Our target was cytochrome c from Azoarcus, with this sequence: MRRAHLIALPALLALLGMAQPAQADPRMDYMLHCSGCHRPDGSGAPHAGVPSLVGRMGYFARSAEGRDYLIRVPGTANSPLDHAATARVLNWMMDNFSPAERPAGYQPYTEAEVAEVRANWLSNAADVRMKLVAEMKQHGYPVD

We started from this nanobody, numbered sequentially along its chain: EVQLVESGGGLVQAGGSLRLSCVASGINLDLYYMAWYRQPPGNERDWVATILRSLTNYADSVKGRFTVSRDNAKNTLYLQMNSLEPEDTATYYCWDGFPEIWGQGTLVTVSS

Folding the sequences together gives this model.
Amino acid sequence: MRRAHLIALPALLALLGMAQPAQADPRMDYMLHCSGCHRPDGSGAPHAGVPSLVGRMGYFARSAEGRDYLIRVPGTANSPLDHAATARVLNWMMDNFSPAERPAGYQPYTEAEVAEVRANWLSNAADVRMKLVAEMKQHGYPVD
Amino acid sequence: EVQLVESGGGLVQAGGSLRLSCVASGINLDLYYMAWYRQPPGNERDWVATILRSLTNYADSVKGRFTVSRDNAKNTLYLQMNSLEPEDTATYYCWDGFPEIWGQGTLVTVSS
């Protein structure tokens, strides 16, 4: 009876089924999917209607609507990134472009949060942004 | 007009518990980042805990002992403080996350 090759075959299949997929680098995801409009340094083109992320993005995380807005914008919501990669790139952007503007006790985005909110993407993100910025200015935050 | 009113402070023995409340008017607490801060006597205000919807975070010094929560029907923020230590003695304030709007504070004194 040749039981050794029967045992080896199931063990190989189990090892393949337990392999963890490699996670994408969120800096590279930003460069591939976001930097064409916002530039590698996050500066955007404000004169052409592409807002700067630098020193501004973190203020949006100070309200529930602002936190959702960052997921719901078409550039985020309609990108080819899956929900986990979307959360990672948003967190990388927050850490690199606007860490000082985040509230005390800021919590990173999660895959589950992105999955829940992303379906409600904004067809007119500019109007929502204008309302959020007006609210933040009324509360004394320097956001444009 | 936004108003924040803290209550529930008092004198408590080390190891004891208190529950602080912050009643808000003029805003809906569910829509905003809310926080607890504390100011020990003669010191600056220190961040204690934060809540945004269901997301919570805590300063390392209070993690595992304090719990922030809210009751949206009452528009009230809570801070449950357990295993109190003398170092927790401070005036506790709630804050609404956007403007520099602070409540009047509630004093917590923890005796050894």
């Amino acid at each position: 009876m040749r039981r050794a090759h029967l045992i080896a075959l199931p063990a190989l299949l189990a090892l393949l089924g337990m392999a963890q997929p490699a996670q994408a680098d969120p800096r590279m995801d930003y460069m591939l999917h976001c930097s064409g409009c916002h530039r590698p340094d996050g500066s955007g083109a404000p004169h052409a209607g592409v807002p700067s992320l630098v020193g501004r993005m973190g203020y949006f995380a100070r309200s529930a609507e602002g936190r959702d807005y960052l997921i719901r914008v078409p550039g985020t919501a309609n990108s080819p990134l899956d929900h986990a990669a979307t959360a990672r790139v948003l967190n990388w952007m927050m850490d690199n472009f606007s860490p000082a503007e985040r509230p005390a006790g800021y919590q990173p985005y999660t895959e589950a949060e992105v999955a829940e909110v992303r379906a409600n993407w904004l067809s007119n993100a500019a109007d929502v942004r204008m309302k959020l910025v007006a609210e933040m200015k009324q509360h004394g935050y320097p956001v444009d | 007009e936004v108003q924040l009113v803290e209550s529930g402070g008092g004198l408590v023995q080390a190891g004891g518990s208190l529950r602080l409340s912050c009643v808000a008017s003029g805003i809906n607490l569910d829509l905003y980042y809310m926080a607890w801060y504390r100011q020990p006597p003669g010191n600056e205000r220190d961040w204690v805990a934060t809540i945004l919807r269901s997301l919570t975070n805590y300063a390392d010094s209070v993690k595992g002992r304090f719990t922030v929560s809210r009751d949206n029907a009452k528009n009230t923020l809570y801070l449950q403080m357990n295993s109190l230590e003398p170092e927790d003695t401070a005036t506790y304030y709630c804050w609404d996350g956007f403007p520099e709007i602070w409540g009047q504070g509630t004093l917590v004194t923890v005796s050894s």

Nothing was measured in a lab: both the structures and the effect of each change were computer predictions.

## Trial 1: Leu31Arg and Thr56Ile

We began with Leu31Arg in the binder's CDR1 loop and Thr56Ile in CDR2, a pair predicted to improve binding greatly. Both positions kept their backbone hydrogen bonds, to the target's Ala64 and Gln107 respectively. What was new was charge: Arg31 formed salt bridges with the target's Glu65 and Glu135, and the binder's Phe98 also came to rest against Glu135. Matching that acidic patch may have helped, but we could not divide the credit between the changes. This design became the parent, our running best.

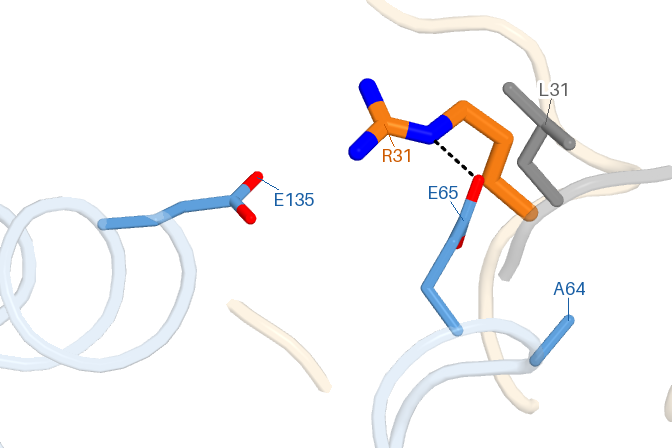
Leu31Arg, with the old side chain in gray, the new one in orange, and the target's Ala64, Glu65 and Glu135 in blue. Dashes in these pictures mark polar contacts in a single prediction; the text counts only contacts that most of the models share.

## Trial 2: Leu29Ile, Leu52Phe and Gly97Ser

With Leu29Ile in CDR1, Leu52Phe in CDR2 and Gly97Ser in CDR3, the design ranked far lower than the parent. Position 29 had no lasting target contact either way. Phe52 added packing against the target's Arg67, and Ser97 added a hydrogen bond to the backbone of its Arg62. However, the binder's Tyr33 lost its packing on target Ala61 and its backbone bond to Arg62, while binder Leu55 left Arg67. The extra bulk may have displaced these neighbours.

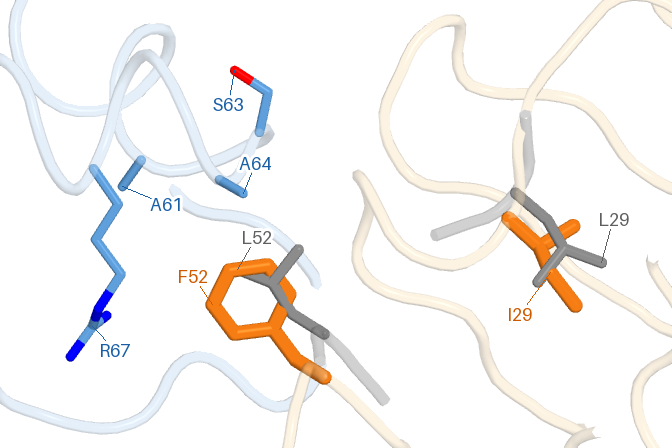
Leu52Phe and Leu29Ile, shown with the target's Ala61, Ser63, Ala64 and Arg67.

## Trial 3: Glu100Leu

Glu100Leu, in CDR3, was expected to reduce affinity sharply. The glutamate had only grazed the target's Arg62 and Tyr141, and leucine found no steady partner. Nearby, the binder's Trp95 came away from target Pro103, and its Phe98 from Arg62. A negative charge near that arginine may have helped position the loop, even with little direct contact.

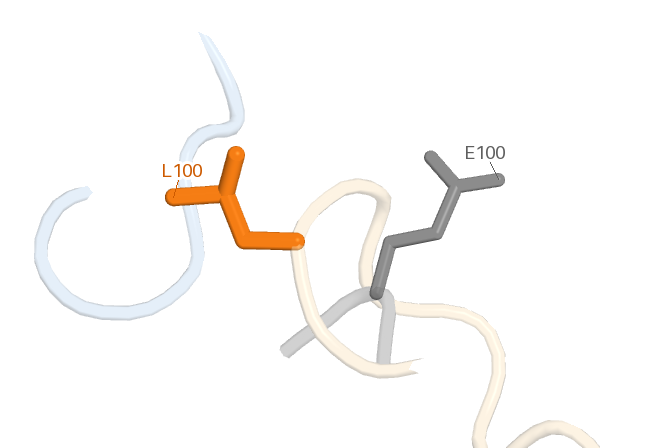
Glu100Leu, with the old binder laid onto the new pose and no target residue near enough to draw.

## Trial 4: Tyr33Val

Next came Tyr33Val in CDR1, and this design was predicted to bind more tightly. Valine gave up contact with the target's Ala61 but kept the backbone hydrogen bond to Arg62 and the packing against Arg62 and Pro103. The contacts alone did not explain the gain, though a compact side chain may have fitted more easily where the two backbones met. Val33 went forward into the parent.

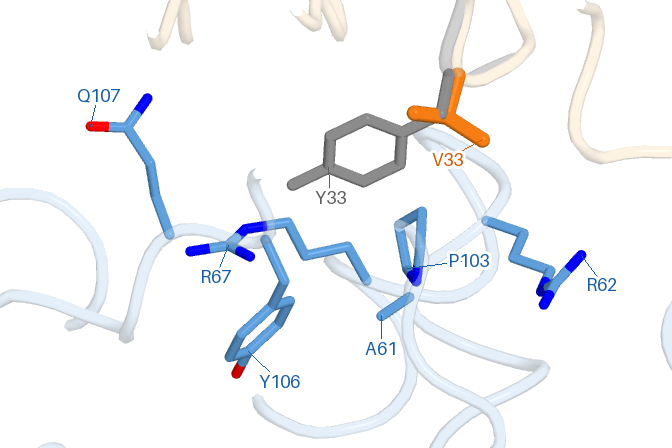
Tyr33Val among the target's Ala61, Arg62, Arg67, Pro103, Tyr106 and Gln107.

## Trial 5: Asn28Asp, Leu29Ile and Pro99Arg

Together, Asn28Asp and Leu29Ile in CDR1 and Pro99Arg in CDR3 were expected to enhance affinity. Neither CDR1 position touched the target steadily, before or after. Arg99 lay against the target's His139, as proline had, and added a salt bridge to Glu135. The binder's Phe98 traded packing on target Tyr141 for Ser63 and took over from binder Gly97 in making a backbone bond to Tyr141. The salt bridge offered a plausible explanation, although it was not tested alone. All three changes joined the parent.

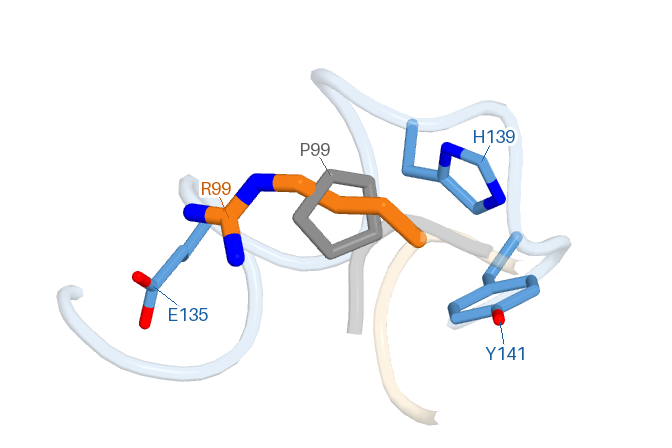
Pro99Arg beside the target's Glu135, His139 and Tyr141.

## Trial 6: Gly97Trp

Gly97Trp, in CDR3, was predicted to impair binding severely. Glycine had made a backbone hydrogen bond to the target's Arg62. Tryptophan instead spread across Arg62, Pro103 and the stretch from Gly105 to Gln107, and the binder shifted on the target. New contacts appeared elsewhere, but the binder's Val33 lost its hold on both Arg62 and Pro103. Apparently the large ring could be accommodated only at the expense of the original fit.

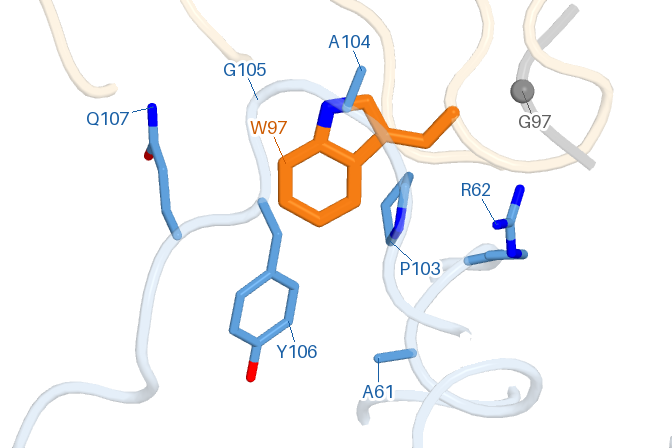
Gly97Trp with target residues including Arg62, Pro103, Gly105, Tyr106 and Gln107.

## Trial 7: Val33Tyr and Arg99Pro

Restoring two starting residues, through Val33Tyr in CDR1 and Arg99Pro in CDR3, gave a design that ranked lower. Tyrosine reached more of the target, adding Ala61, Tyr106 and a hydrogen bond to Arg67, but the binder's Leu52 lost contact with that arginine. Proline stayed against target His139 without the salt bridge to Glu135. This agreed with trials 4 and 5, and showed us that extra contacts need not mean a better prediction.

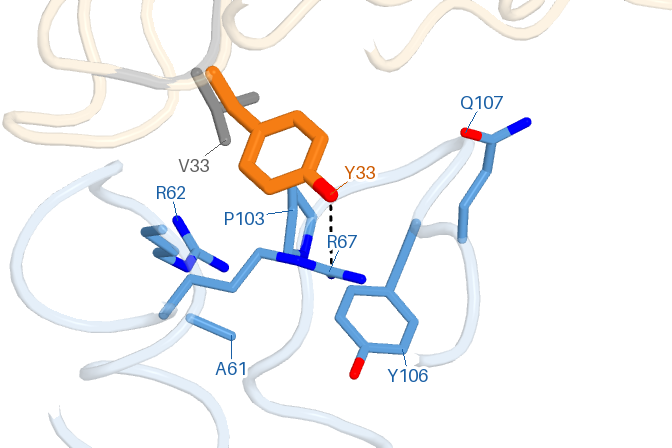
Val33Tyr, shown with the target's Ala61, Arg62, Arg67, Pro103, Tyr106 and Gln107.

## Trial 8: Leu52Arg

With Leu52Arg in CDR2, the nanobody was predicted to bind much more weakly. Leucine had nestled against the target's Ser63, Ala64 and Arg67. Arginine reached Glu113 for a salt bridge, but left Ser63 and Ala64 and placed its positive charge beside that of Arg67. The binder's Trp47, Leu55 and Ile56 also lost contacts. Repulsion and poorer packing probably outweighed the new bridge.

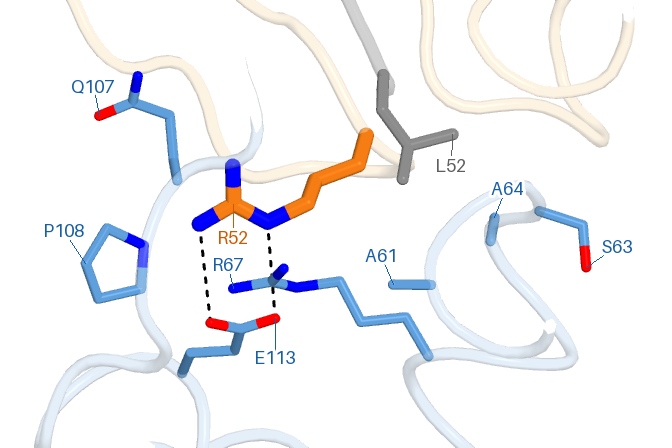
Leu52Arg with target residues including Ser63, Ala64, Arg67 and Glu113.

## Trial 9: Gly97Lys

Back in CDR3, Gly97Lys ranked far lower than the parent. Lysine kept the backbone bond to the target's Arg62, added one to Tyr141 and touched Pro103, but it also brought a positive charge close to Arg62. Repulsion may have contributed. Since uncharged tryptophan had also fared badly, the broader inference was that this position needed glycine's small size or backbone freedom.

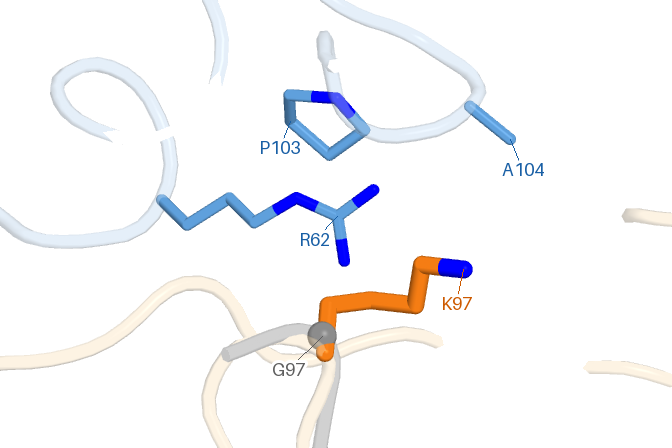
Gly97Lys beside the target's Arg62, Pro103 and Ala104.

## Trial 10: Arg31Gly and Leu52Ser

Arg31Gly in CDR1, paired with Leu52Ser in CDR2, was expected to reduce affinity greatly. In this parent, Arg31's only steady contact was its backbone bond to the target's Ala64, which glycine preserved. Serine, however, merely brushed Ala64, where leucine had covered Ser63, Ala64 and Arg67. Lost packing at position 52 seemed the likelier cause, though glycine might also have loosened CDR1.

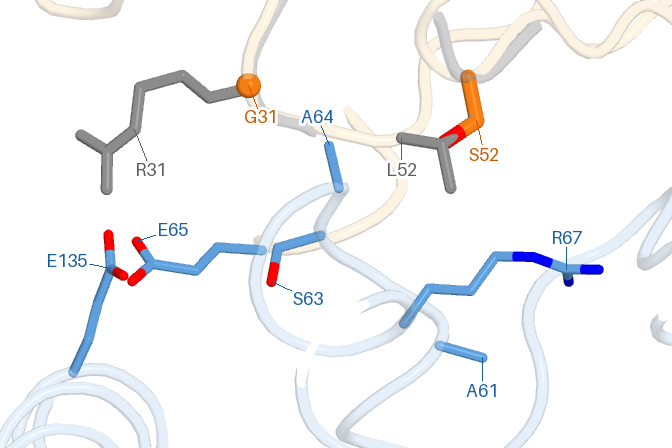
Arg31Gly and Leu52Ser with target residues including Ser63, Ala64, Glu65, Arg67 and Glu135.

## Trial 11: Leu55Gly

Removing a CDR2 side chain with Leu55Gly was predicted to impair binding. Leucine had leaned on the target's Arg67, whereas glycine made no lasting contact. Other contacts rearranged too: the binder's framework residue Trp47 exchanged target Ala104 and Gly105 for Gln107. Leucine's nonpolar bulk may have helped keep CDR2 seated along the arginine.

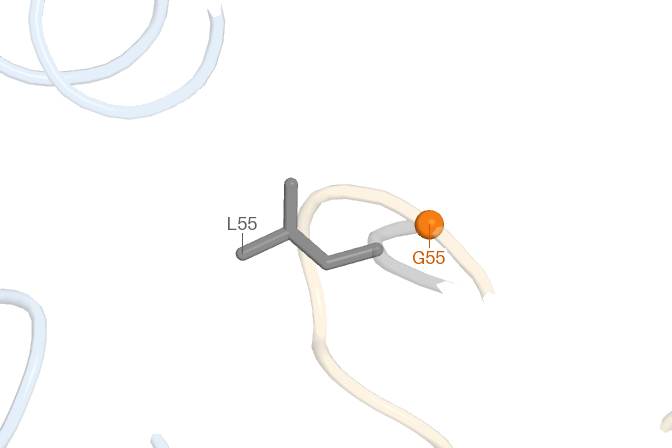
Leu55Gly, with the old binder superimposed on the new pose and no target residue close enough to show.

## Trial 12: Arg31Lys and Val33Tyr

Two CDR1 changes, Arg31Lys and Val33Tyr, produced a design predicted to bind more weakly. Lysine kept the backbone bond to the target's Ala64, and tyrosine matched valine's contacts with Arg62 and Pro103. Only the packing of binder Thr50 on target Gly105 disappeared, so the contacts explained little. Still, the outcome fitted the earlier preference for valine at position 33.

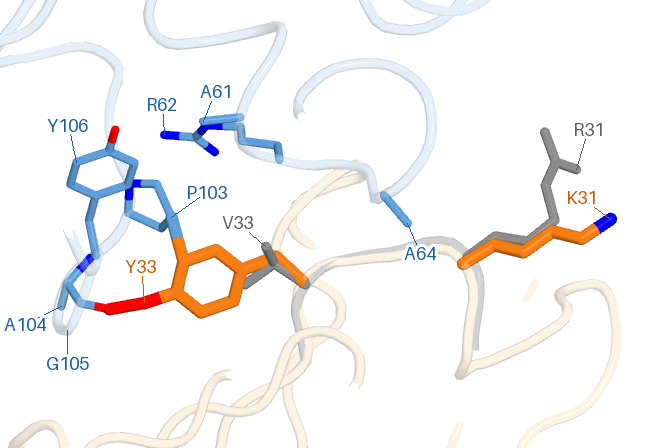
Val33Tyr and Arg31Lys with target residues including Arg62, Ala64, Pro103 and Gly105.

## Trial 13: Leu55Ile, Ile56Asn and Arg99Asp

The combination of Leu55Ile and Ile56Asn in CDR2 with Arg99Asp in CDR3 ranked lower. Ile55 still met the target's Arg67 and also reached Gln107, to which Asn56 kept the backbone bond. Asp99 stayed against target His139 and hydrogen-bonded to it, but the salt bridge to Glu135 was gone. Reversing the charge near that glutamate was a reasonable suspect, although the CDR2 changes could have contributed.

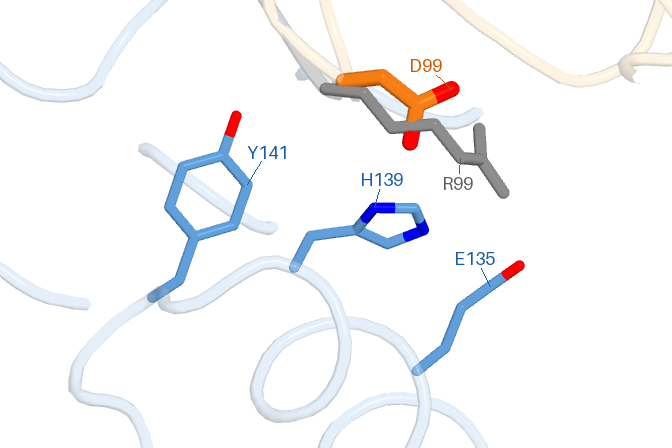
Arg99Asp, shown with the target's Glu135, His139 and Tyr141.

## Trial 14: Phe98Leu

Phe98Leu, in CDR3, was expected to leave affinity about the same. Leucine retained the packing on the target's Arg62 and Glu135 and the backbone bond to Tyr141, while letting go of Ser63 and Met136. A smaller hydrophobic side chain therefore seemed able to stand in for the ring. With no clear gain, the parent kept phenylalanine.

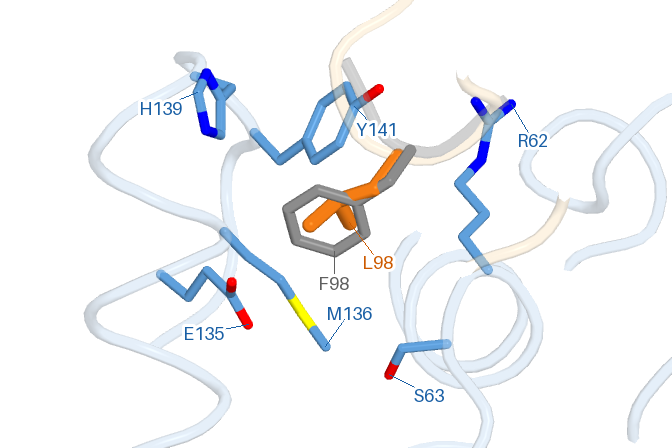
Phe98Leu among the target's Arg62, Ser63, Glu135, Met136, His139 and Tyr141.

## Trial 15: Arg31Ser

Arg31Ser, in CDR1, ranked about level with the parent, so arginine stayed. Both residues made the same backbone hydrogen bond to the target's Ala64. The salt bridges we saw in trial 1 were no longer steady contacts in this parent, which may explain why the charge was dispensable here.

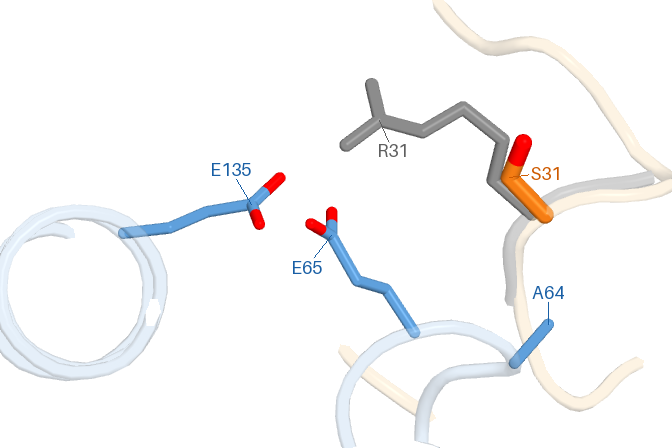
Arg31Ser beside the target's Ala64, Glu65 and Glu135.

## What the predictions favored

The best design was the one from trial 5, carrying Asn28Asp, Leu29Ile, Leu31Arg, Tyr33Val, Thr56Ile and Pro99Arg. It ranked far higher than the starting nanobody, and its interface was predicted with confidence.

Its sequence was: EVQLVESGGGLVQAGGSLRLSCVASGIDIDRYVMAWYRQPPGNERDWVATILRSLINYADSVKGRFTVSRDNAKNTLYLQMNSLEPEDTATYYCWDGFREIWGQGTLVTVSS

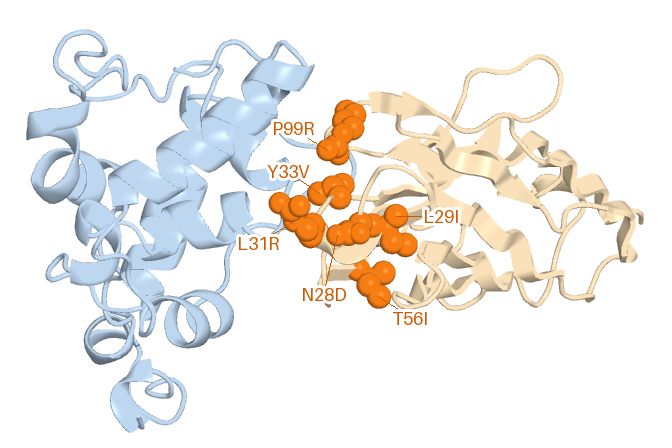
The whole final complex, with the target in pale blue, the binder in pale orange, and side chains that differ from the start as orange spheres.

So what did this target want from a binder? The predictions favored a close backbone fit, with binder positions 31, 33, 56, 97 and 98 making main-chain hydrogen bonds. Valine suited position 33 better than tyrosine, and glycine was favored at 97, whereas 31 tolerated serine and 98 accepted either phenylalanine or leucine. The binder's Trp47, Thr50 and Asn57 held the target loop around Ala104 and Gly105, and its Arg53 paired with target Asp68, though none of these was varied.

Around that fit, the predictions favored leucines at binder positions 52 and 55 against the target's Arg67. They also favored complementary charges in CDR3: Glu100, which formed a salt bridge with target Arg62 in the final design, and probably Arg99 opposite target Glu135. The things to avoid were bulk at 97, loss of the acid at 100, trimming the CDR2 leucines to very small residues, and positive charge beside the target's Arg62 or Arg67.